# Fitting a minibinder to an HsdR N-terminal domain

The surface this binder covers is largely hydrophobic. Leucine and methionine side chains line its middle, with a pair of short strands on one side and loops bearing a tyrosine on the other. It belongs to a type I restriction enzyme HsdR N-terminal domain-containing protein from a Saprospiraceae bacterium.

Target sequence: MSLAHKAIPLDLLKFKESLNLTKKAGKLYVLDPIRKKLIVMQPEEMVRQLMICYFIQETDFTRNSIQVEKTLRINDLSRRFDIVIYDKQVMPYLLIECKAYGVAISQSVFDQIAVYNMRLNAPFLLVSNGLATYCARMNHETKAYEFLDVIPKGY

Starting binder: MIENRKELFRELLDYVREIRRKIKERKPSKEERKKFAAWMRFYVDKQIKYNGLTPEEEERLYKEVDKMV

This is the structural model for those sequences.
């Protein structure tokens, strides 16, 4: 069941030719430009890599501000985020979760990620499965969030 | 070589069928089905381009993807 809020128009397939693909030992790999390593290209990785292409090509965020599959820790808990964009004070700014394109983004899934983000104090959260993209501004004082119609493209 | 190709074909075929089944349960709109098919076709196209399949295997995969629409 999809979220009631309207998804942000984002056509990640427009970046498909930006992927750096290589055959190695009978398998298809994609070069991750942030981690600078070859990753086996599976469907969920494809969504993540296209999202990285989007942020590198269409936003003012620098490559140095972008981290991929970064584990963030809060006390005795740790959680790996698909993409984390940091601000100029090196604090989490935009937390990004990518799902495979066959996975629905439900309200409960979004809420679970949002609750975790309240502990990290990042002002923005984005969740996408490549077909639907949702972005929210967090209010850490009220522990609430509001959906946006656009993706932050800079500070 | 041949074992890797046959394994890839079976994996891709199983994956396409699994995704189509999961998506059908969501009762997607016509536009959603077109989007799912476009993503699946892109993934299949790249796997074929880089790893190769027989013409028969390619035809079977594309027919399965087209059933999403």
């Amino acid at each position: 069941m999809s979220l009631a809020h309207k998804a942000i128009p984002l056509d990640l397939l427009k970046f498909k030719e930006s992927l750096n693909l290589t055959k190695k030992a009978g398998k298809l790999y994609v070069l991750d430009p942030i981690r600078k390593k070859l990753i086996v290209m599976q469907p969920e990785e494809m969504v993540r890599q296209l999202m990285i292409c989007y942020f590198i090509q269409e936003t003012d965020f620098t490559r140095n501000s972008i981290q991929v599959e970064k584990t963030l820790r809060i006390n005795d808990l740790s959680r790996r985020f698909d993409i984390v964009i940091y601000d100029k004070q090196v604090m989490p700014y935009l937390l990004i979760e990518c799902k495979a394109y066959g996975v629905a983004i439900s309200q409960s899934v979004f809420d679970q990620i949002a609750v975790y983000n309240m502990r990290l104090n990042a002002p923005f959260l984005l969740v996408s499965n490549g077909l639907a993209t949702y972005c929210a501004r967090m209010n850490h004082e009220t522990k609430a969030y509001e959906f946006l119609d656009v993706i932050p493209k800079g500070y | 070589m041949i074992e890797n190709r046959k394994e890839l074909f079976r994996e891709l075929l199983d994956y396409v069928r699994e995704i189509r089944r999961k998506i059908k349960e969501r009762k997607p709109s016509k536009e959603e089905r077109k989007k799912f098919a476009a993503w699946m076709r892109f993934y299949v196209d790249k796997q074929i381009k880089y790893n190769g399949l027989t013409p028969e295997e390619e035809e079977r995969l594309y027919k399965e993807v087209d059933k999403m629409v």

The binder is a helical protein of 69 residues. Its second helix lies across the patch, while its first reaches the loops around the target's Tyr101. Each round mutates the reference, meaning the best design so far, and is compared with it. All structures and outcomes here come from computation, and none is a laboratory measurement.

## The middle of the second helix

Round 1 changes phenylalanine 42 to tryptophan, and predicted affinity is lower. Both rings touch the target's Leu13, Lys16, Leu19, Met41 and Met46. Nearby, however, the binder's Trp39 loses the target's Leu12 and Leu131, along with a hydrogen bond to the Gly130 backbone. New hydrogen bonds from the binder's Lys35 and Tyr43 do not make up for this. The larger ring probably disturbs the fit of its neighbors, and Phe42 stays.

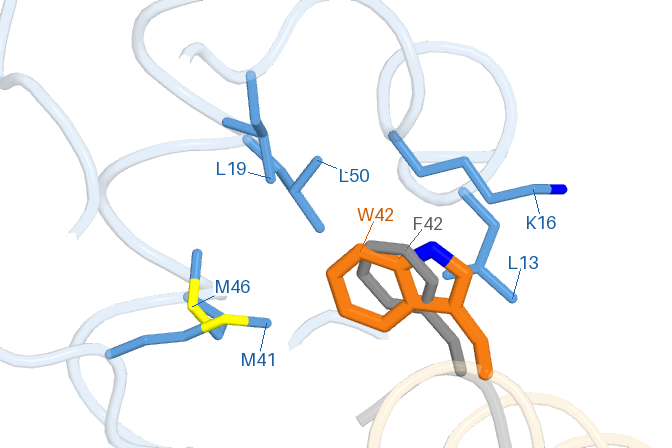
Phenylalanine 42 to tryptophan near the target's Leu13, Lys16 and Met46, with the old side chain gray, the new one orange and target residues blue. Throughout, dashed lines are the polar contacts of just the one model drawn; the discussion ignores those that don't recur across predictions.

In round 2, lysine 46 to glutamine leaves predicted affinity about the same. Either side chain rests on Leu21, in one of the target's strands. The positive charge appears to add little, and the starting design remains the reference.

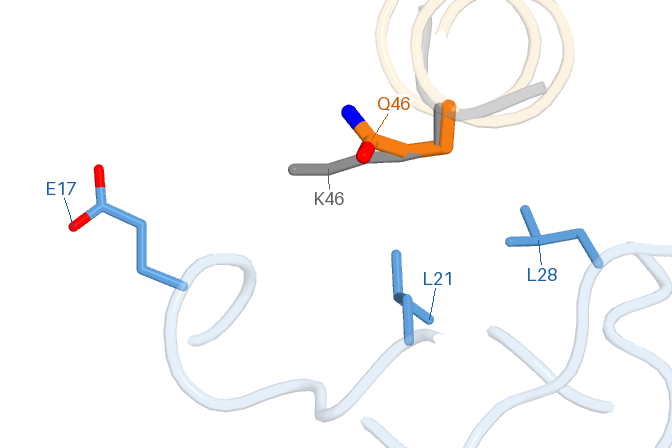
Lysine 46 to glutamine, with the target's Glu17, Leu21 and Leu28.

## The central patch and its rim

Round 3 combines arginine 26 to phenylalanine in the first helix with tryptophan 39 to methionine and tyrosine 43 to leucine in the second. Predicted affinity is far lower, and the binder has no reliable placement on the target.

Before the change, Arg26 hydrogen-bonds to the target's Gly102 backbone. Trp39 reaches widely, to Leu13, Met46, Leu50 and Tyr101 among others, and Tyr43 covers the target's Gln42, Pro43 and Met46. Removing two central aromatic rings at once is a plausible cause, though the mutations cannot be separated here. All three are dropped.

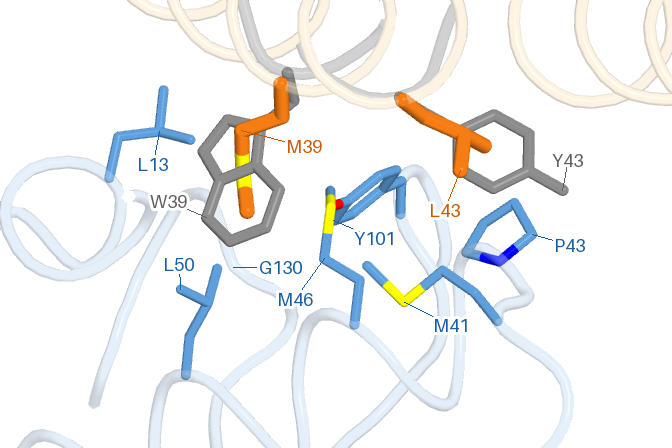
Tryptophan 39 to methionine and tyrosine 43 to leucine, amid the target's Leu13, Pro43, Met46 and Tyr101.

Round 4 brings arginine 26 to glutamine, glutamine 47 to tryptophan and asparagine 51 to phenylalanine. Together they lower predicted affinity. Gln26 keeps the bond to the target's Gly102 but leaves Ala104. Further along the second helix, Trp47 still touches the target's Leu28 but gives up a hydrogen bond to the Met41 backbone. Phe51 lies against the target's Lys23, Gly26, Lys27 and Leu28, which asparagine only grazes. Two large rings may be too much for this edge, and the reference is unchanged.

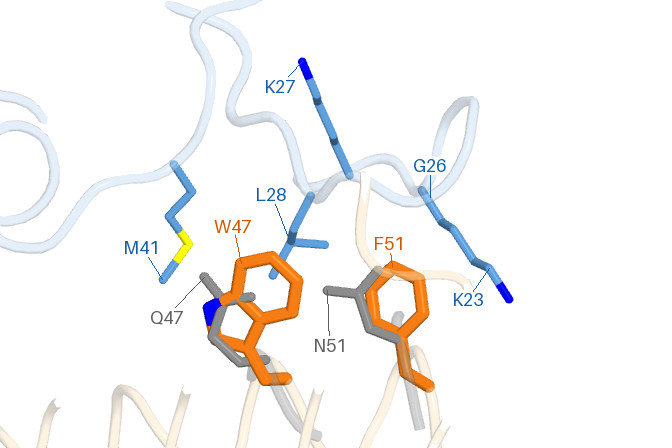
Asparagine 51 to phenylalanine and glutamine 47 to tryptophan, beside the target's Lys23, Lys27, Leu28 and Met41.

With glutamine 47 to leucine alone in round 5, predicted affinity holds steady. Leucine keeps the contact with the target's Leu28 and cannot make the hydrogen bond to Met41, while the binder's Tyr15 gains one to Tyr101. The bond to Met41 thus seems dispensable, and its loss is an unlikely explanation for round 4. Gln47 stays in the reference.

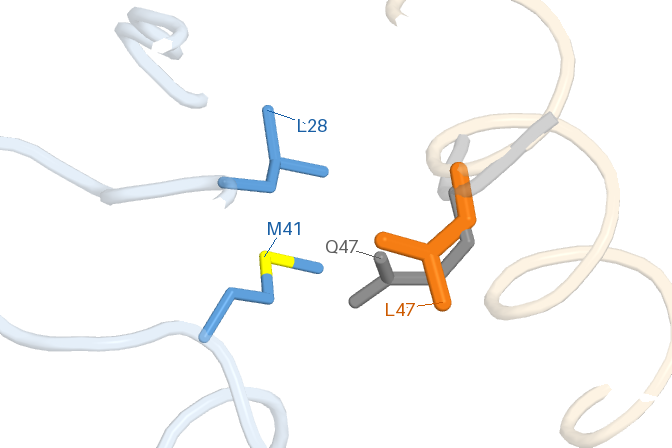
Glutamine 47 to leucine, next to the target's Leu28 and Met41.

## Along the face of the second helix

Round 6 trims methionine 40 to alanine, and predicted affinity is higher. Methionine leans on the target's Tyr101, whereas alanine makes no consistent contact in this model. Other binder residues shift: Lys35 meets the target's Leu131, Phe36 meets Gly102, and Lys46 forms a salt bridge with Glu17, although Trp39 loses Leu131. Removing a long side chain may let the helix settle more comfortably against the loop. This design becomes the reference.

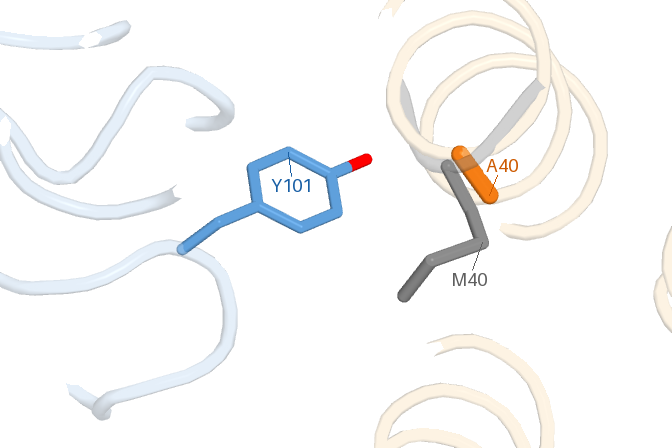
Methionine 40 to alanine, opposite the target's Tyr101.

Lysine 46 to isoleucine, in round 7, raises predicted affinity. The fresh salt bridge to the target's Glu17 disappears, but isoleucine reaches beyond Leu21 to Leu28 and Met41. A few contacts elsewhere come and go, with the binder's Trp39 regaining Leu131. A branched hydrocarbon likely suits this greasy cluster better than the polar tip of lysine or glutamine, and an exposed salt bridge is often worth little in water. Ile46 is carried forward alongside Ala40.

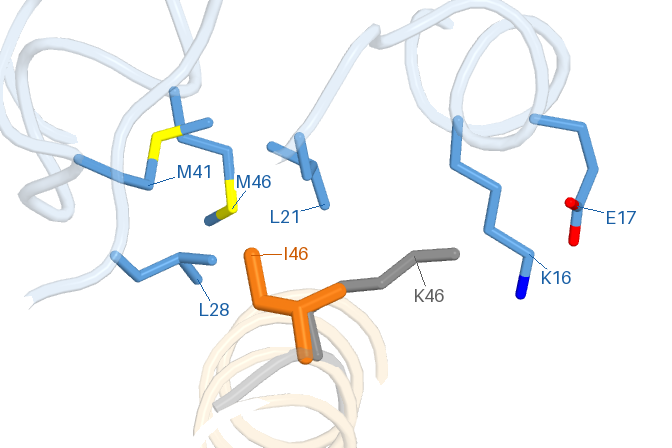
Lysine 46 to isoleucine, among the target's Glu17, Leu21, Leu28 and Met41.

Round 8 changes tryptophan 39 to phenylalanine, glutamine 47 to histidine and asparagine 51 to valine. The combination has higher predicted affinity. Phe39 keeps the target's Leu13, Met46, Leu50, Tyr101 and Gly130, lets go of Leu12, Val47 and Leu131, and makes a backbone hydrogen bond with Tyr101. His47 touches the target's Met41 as well as Leu28. Val51 sits against Gly26, Lys27 and Leu28, where asparagine barely reaches.

A smaller central ring and modest side chains at the edge may fit more snugly, but no single mutation can take the credit. All three enter the reference.

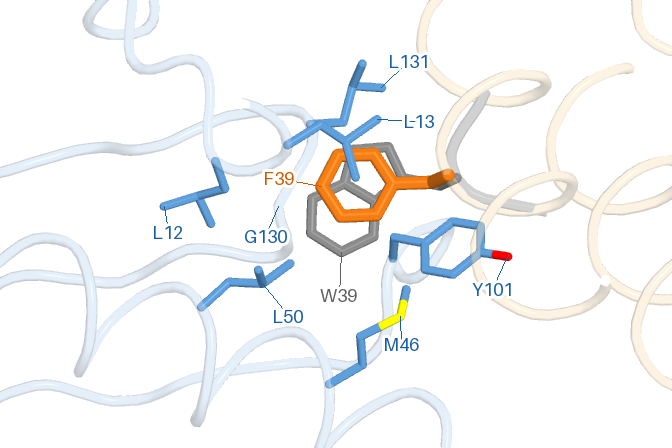
Tryptophan 39 to phenylalanine, surrounded by the target's Leu13, Met46, Leu50, Tyr101 and Gly130.

## The rings of the second helix

In round 9, predicted affinity falls with tyrosine 43 to methionine. Both side chains touch the target's Met41, Gln42, Pro43 and Met46, so the contacts alone do not explain the result. A flat, rigid ring may cover this stretch better than a flexible chain, especially as aromatic rings stack well on proline. Tyr43 is retained.

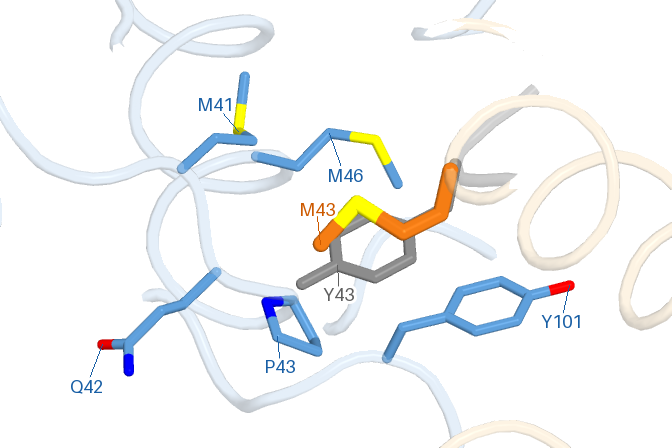
Tyrosine 43 to methionine, over the target's Met41, Gln42, Pro43 and Met46.

Round 10 pairs phenylalanine 39 to valine with isoleucine 46 to glutamate and tyrosine 50 to histidine. Predicted affinity is lower. Valine reaches only the target's Tyr101, abandoning Leu13, Met46, Leu50 and Gly130. Glutamate keeps Leu21 but loses Leu28 and Met41, and it brings a negative charge into the neighborhood of the target's Glu17. His50 holds on to Leu21 and Leu28 and adds Thr22. The lost hydrophobic packing at 39 and 46 is the likeliest cause, and none of the set is kept.

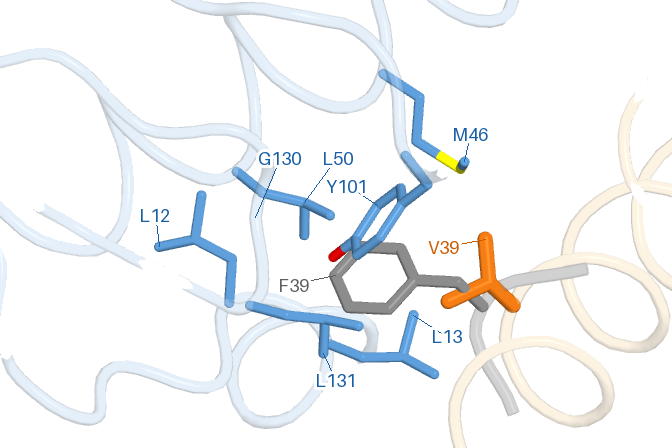
Phenylalanine 39 to valine, with the target's Leu13, Met46, Leu50 and Tyr101.

## The periphery

Round 11 tests arginine 26 to glutamine by itself, with no real change in predicted affinity. By now the arginine only brushes the target's loops. Glutamine hydrogen-bonds to the Gly102 backbone and touches Ala104, but a bond at an exposed rim may simply replace one made with water. The reference keeps Arg26.

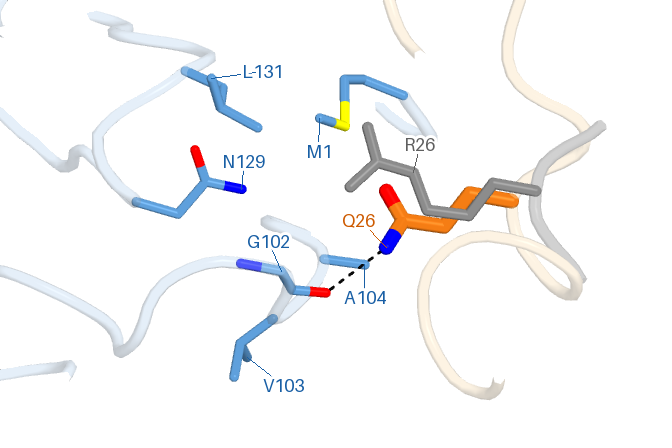
Arginine 26 to glutamine, near the target's Gly102, Val103 and Ala104.

Lysine 30 to leucine, in round 12, also leaves predicted affinity level. This position, early in the second helix, has no lasting contact with the target in either form. The added hydrophobic group has nothing there to pack against, and it is not adopted.

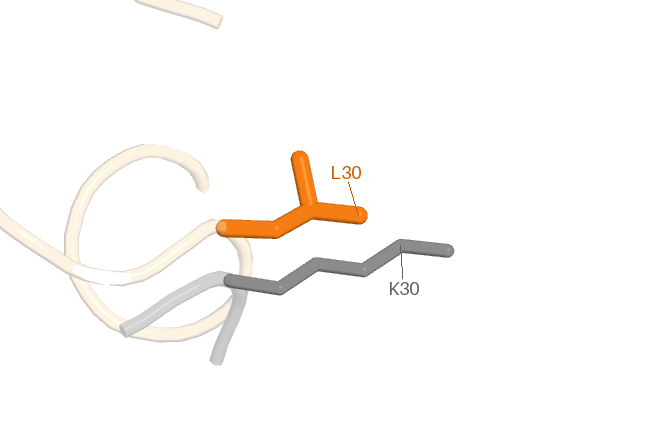
Lysine 30 to leucine, with no target residue close enough to draw.

Round 13 makes lysine 22 to alanine and arginine 26 to lysine in the first helix, plus glutamate 32 to histidine in the second. Predicted affinity is about the same. Position 22 stays clear of the target, Lys26 skims its Gly102 and Ala104, and position 32 grazes Leu131 before and after. Such light contact probably leaves little to gain or lose, and the reference stands.

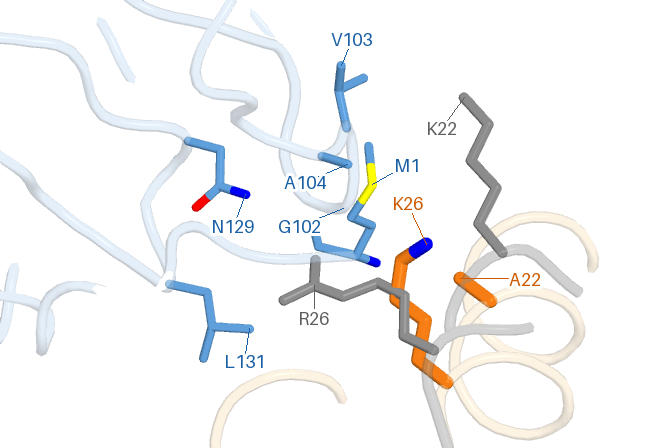
Arginine 26 to lysine and lysine 22 to alanine, by the target's Gly102 and Ala104.

In round 14, glutamate 58 to glutamine makes no appreciable difference to predicted affinity. The residue sits on the third helix and engages the target neither with its charge nor without it. Glu58 remains.

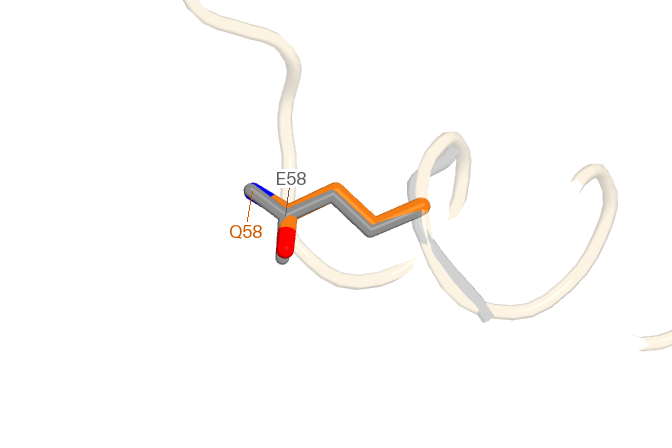
Glutamate 58 to glutamine, too far from the target for any of its residues to appear.

## From the strands to the tyrosine loop

Round 15 isolates tyrosine 50 to histidine, and predicted affinity is essentially unchanged. Either ring lies on the target's Leu21 and Leu28, so the smaller one seems sufficient. This strengthens the case that positions 39 and 46, singly or together, account for the drop in round 10. The reference keeps Tyr50.

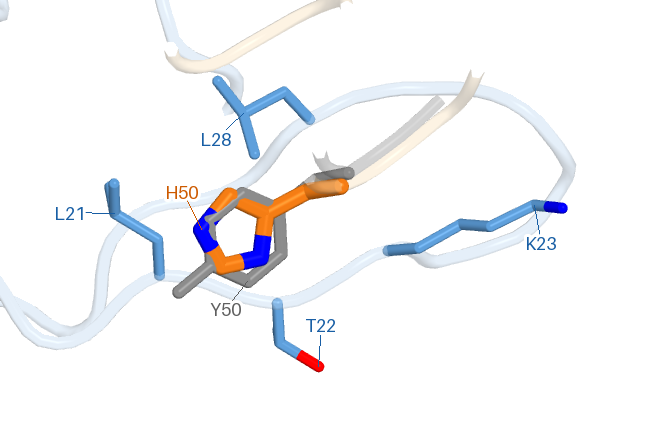
Tyrosine 50 to histidine, against the target's Leu21 and Leu28.

Phenylalanine 42 to leucine gives similar predicted affinity in round 16. Leucine keeps the target's Leu13, Lys16 and Met46 but misses Leu19. The binder's Phe39 also slips off Met46, and Val51 off Gly26. Read with round 1, this suggests a site that tolerates a somewhat smaller hydrophobic side chain more readily than a larger one. Phe42 stays.

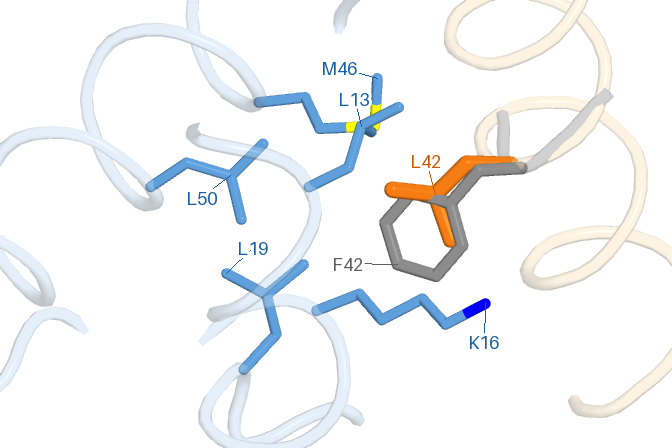
Phenylalanine 42 to leucine, among the target's Leu13, Lys16, Leu19 and Met46.

Round 17 takes tyrosine 43 to leucine, and predicted affinity drops. Leucine touches the target's Pro43 and Met46 but no longer Met41 or Gln42. Since methionine also does worse here, hydrophobicity alone seems insufficient, and the tyrosine's broad ring or its hydroxyl probably matters. This mutation may also have contributed to the large loss in round 3. It is set aside.

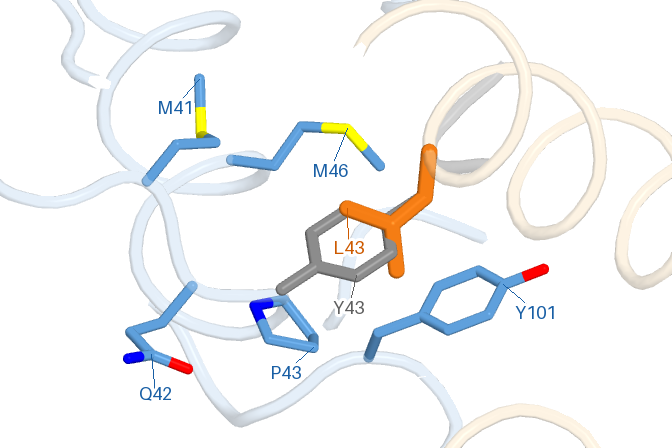
Tyrosine 43 to leucine, facing the target's Met41, Gln42, Pro43 and Met46.

Round 18 combines isoleucine 19 to arginine, phenylalanine 39 to methionine and valine 51 to threonine, and predicted affinity comes out lower. On the first helix, Arg19 trades packing against the target's Tyr101 for a hydrogen bond to its backbone. Met39 touches the same residues as phenylalanine but lacks the backbone bond with Tyr101. Thr51 keeps only the target's Lys27, losing Gly26 and Leu28. Each change gives up a ring or some nonpolar surface, so any could contribute, and none is carried forward.

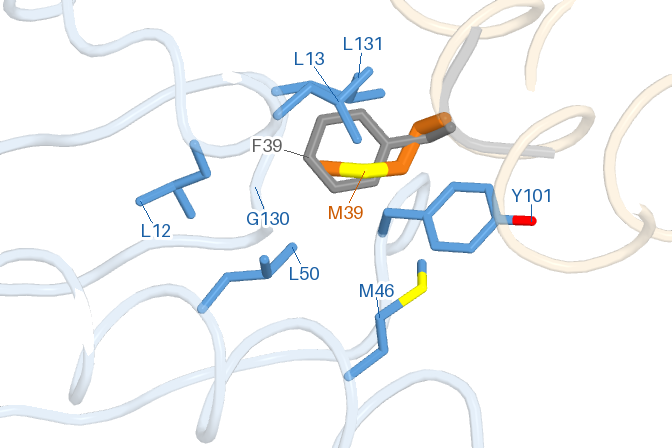
Phenylalanine 39 to methionine, with the target's Leu13, Met46, Leu50, Tyr101 and Gly130.

In round 19, phenylalanine 36 to tyrosine leaves predicted affinity where it is. Both rings, on the second helix, contact the target's Tyr101, Gly102 and Leu131. Tyr36 adds a backbone hydrogen bond with Tyr101 to no evident benefit, so the shared ring is probably what counts. Phe36 is retained.

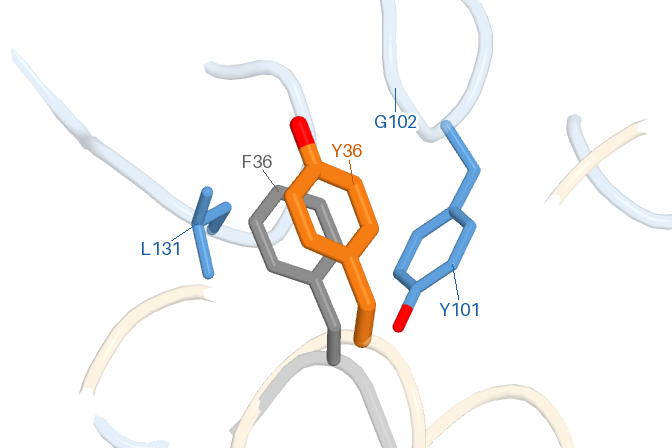
Phenylalanine 36 to tyrosine, beside the target's Tyr101, Gly102 and Leu131.

## The whole interface

The best design overall is the one from round 8, carrying Phe39, Ala40, Ile46, His47 and Val51. Its predicted affinity is far higher than the starting design's, and its interface is modelled with confidence.

Final binder: MIENRKELFRELLDYVREIRRKIKERKPSKEERKKFAAFARFYVDIHIKYVGLTPEEEERLYKEVDKMV

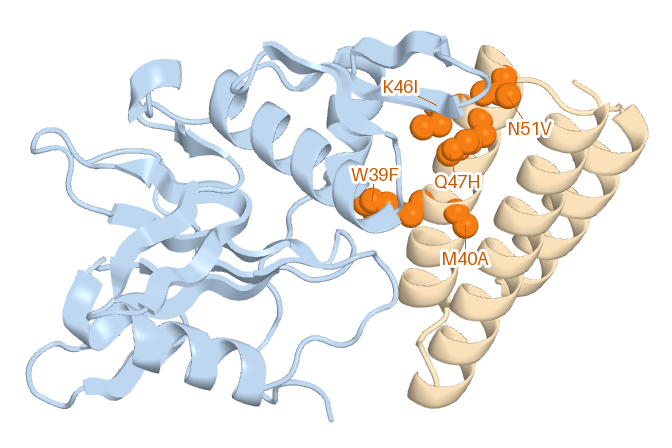
The whole final complex, with the target pale blue, the binder pale orange and side chains that differ from the start as orange spheres.

The predictions favor a binder whose second helix lays a hydrophobic stripe across this target. At its center, they favor tyrosine at binder position 43, over the target's Pro43, and an aromatic ring at 39, between the target's Leu13, Met46 and Tyr101, though 39 is only ever changed in combination. Position 42 takes phenylalanine or leucine. Position 40 does better as alanine than methionine, and in the final model its backbone hydrogen-bonds with Tyr101.

Toward the target's strands, the predictions favor isoleucine at 46, against Leu21, Leu28 and Met41. Tyrosine or histidine serves at 50, while histidine at 47 and valine at 51 are supported as part of a set. At the other end, the binder's Tyr15, Ile19 and Phe36 gather around the target's Tyr101.

The predictions argue against tryptophan at 42, leucine or methionine at 43 and polar side chains at 46. More tentatively, they disfavor large rings at both 47 and 51, and removing the ring at 39. Changes at the periphery and extra hydrogen bonds at the rim offer little predicted gain compared with well-fitted nonpolar packing.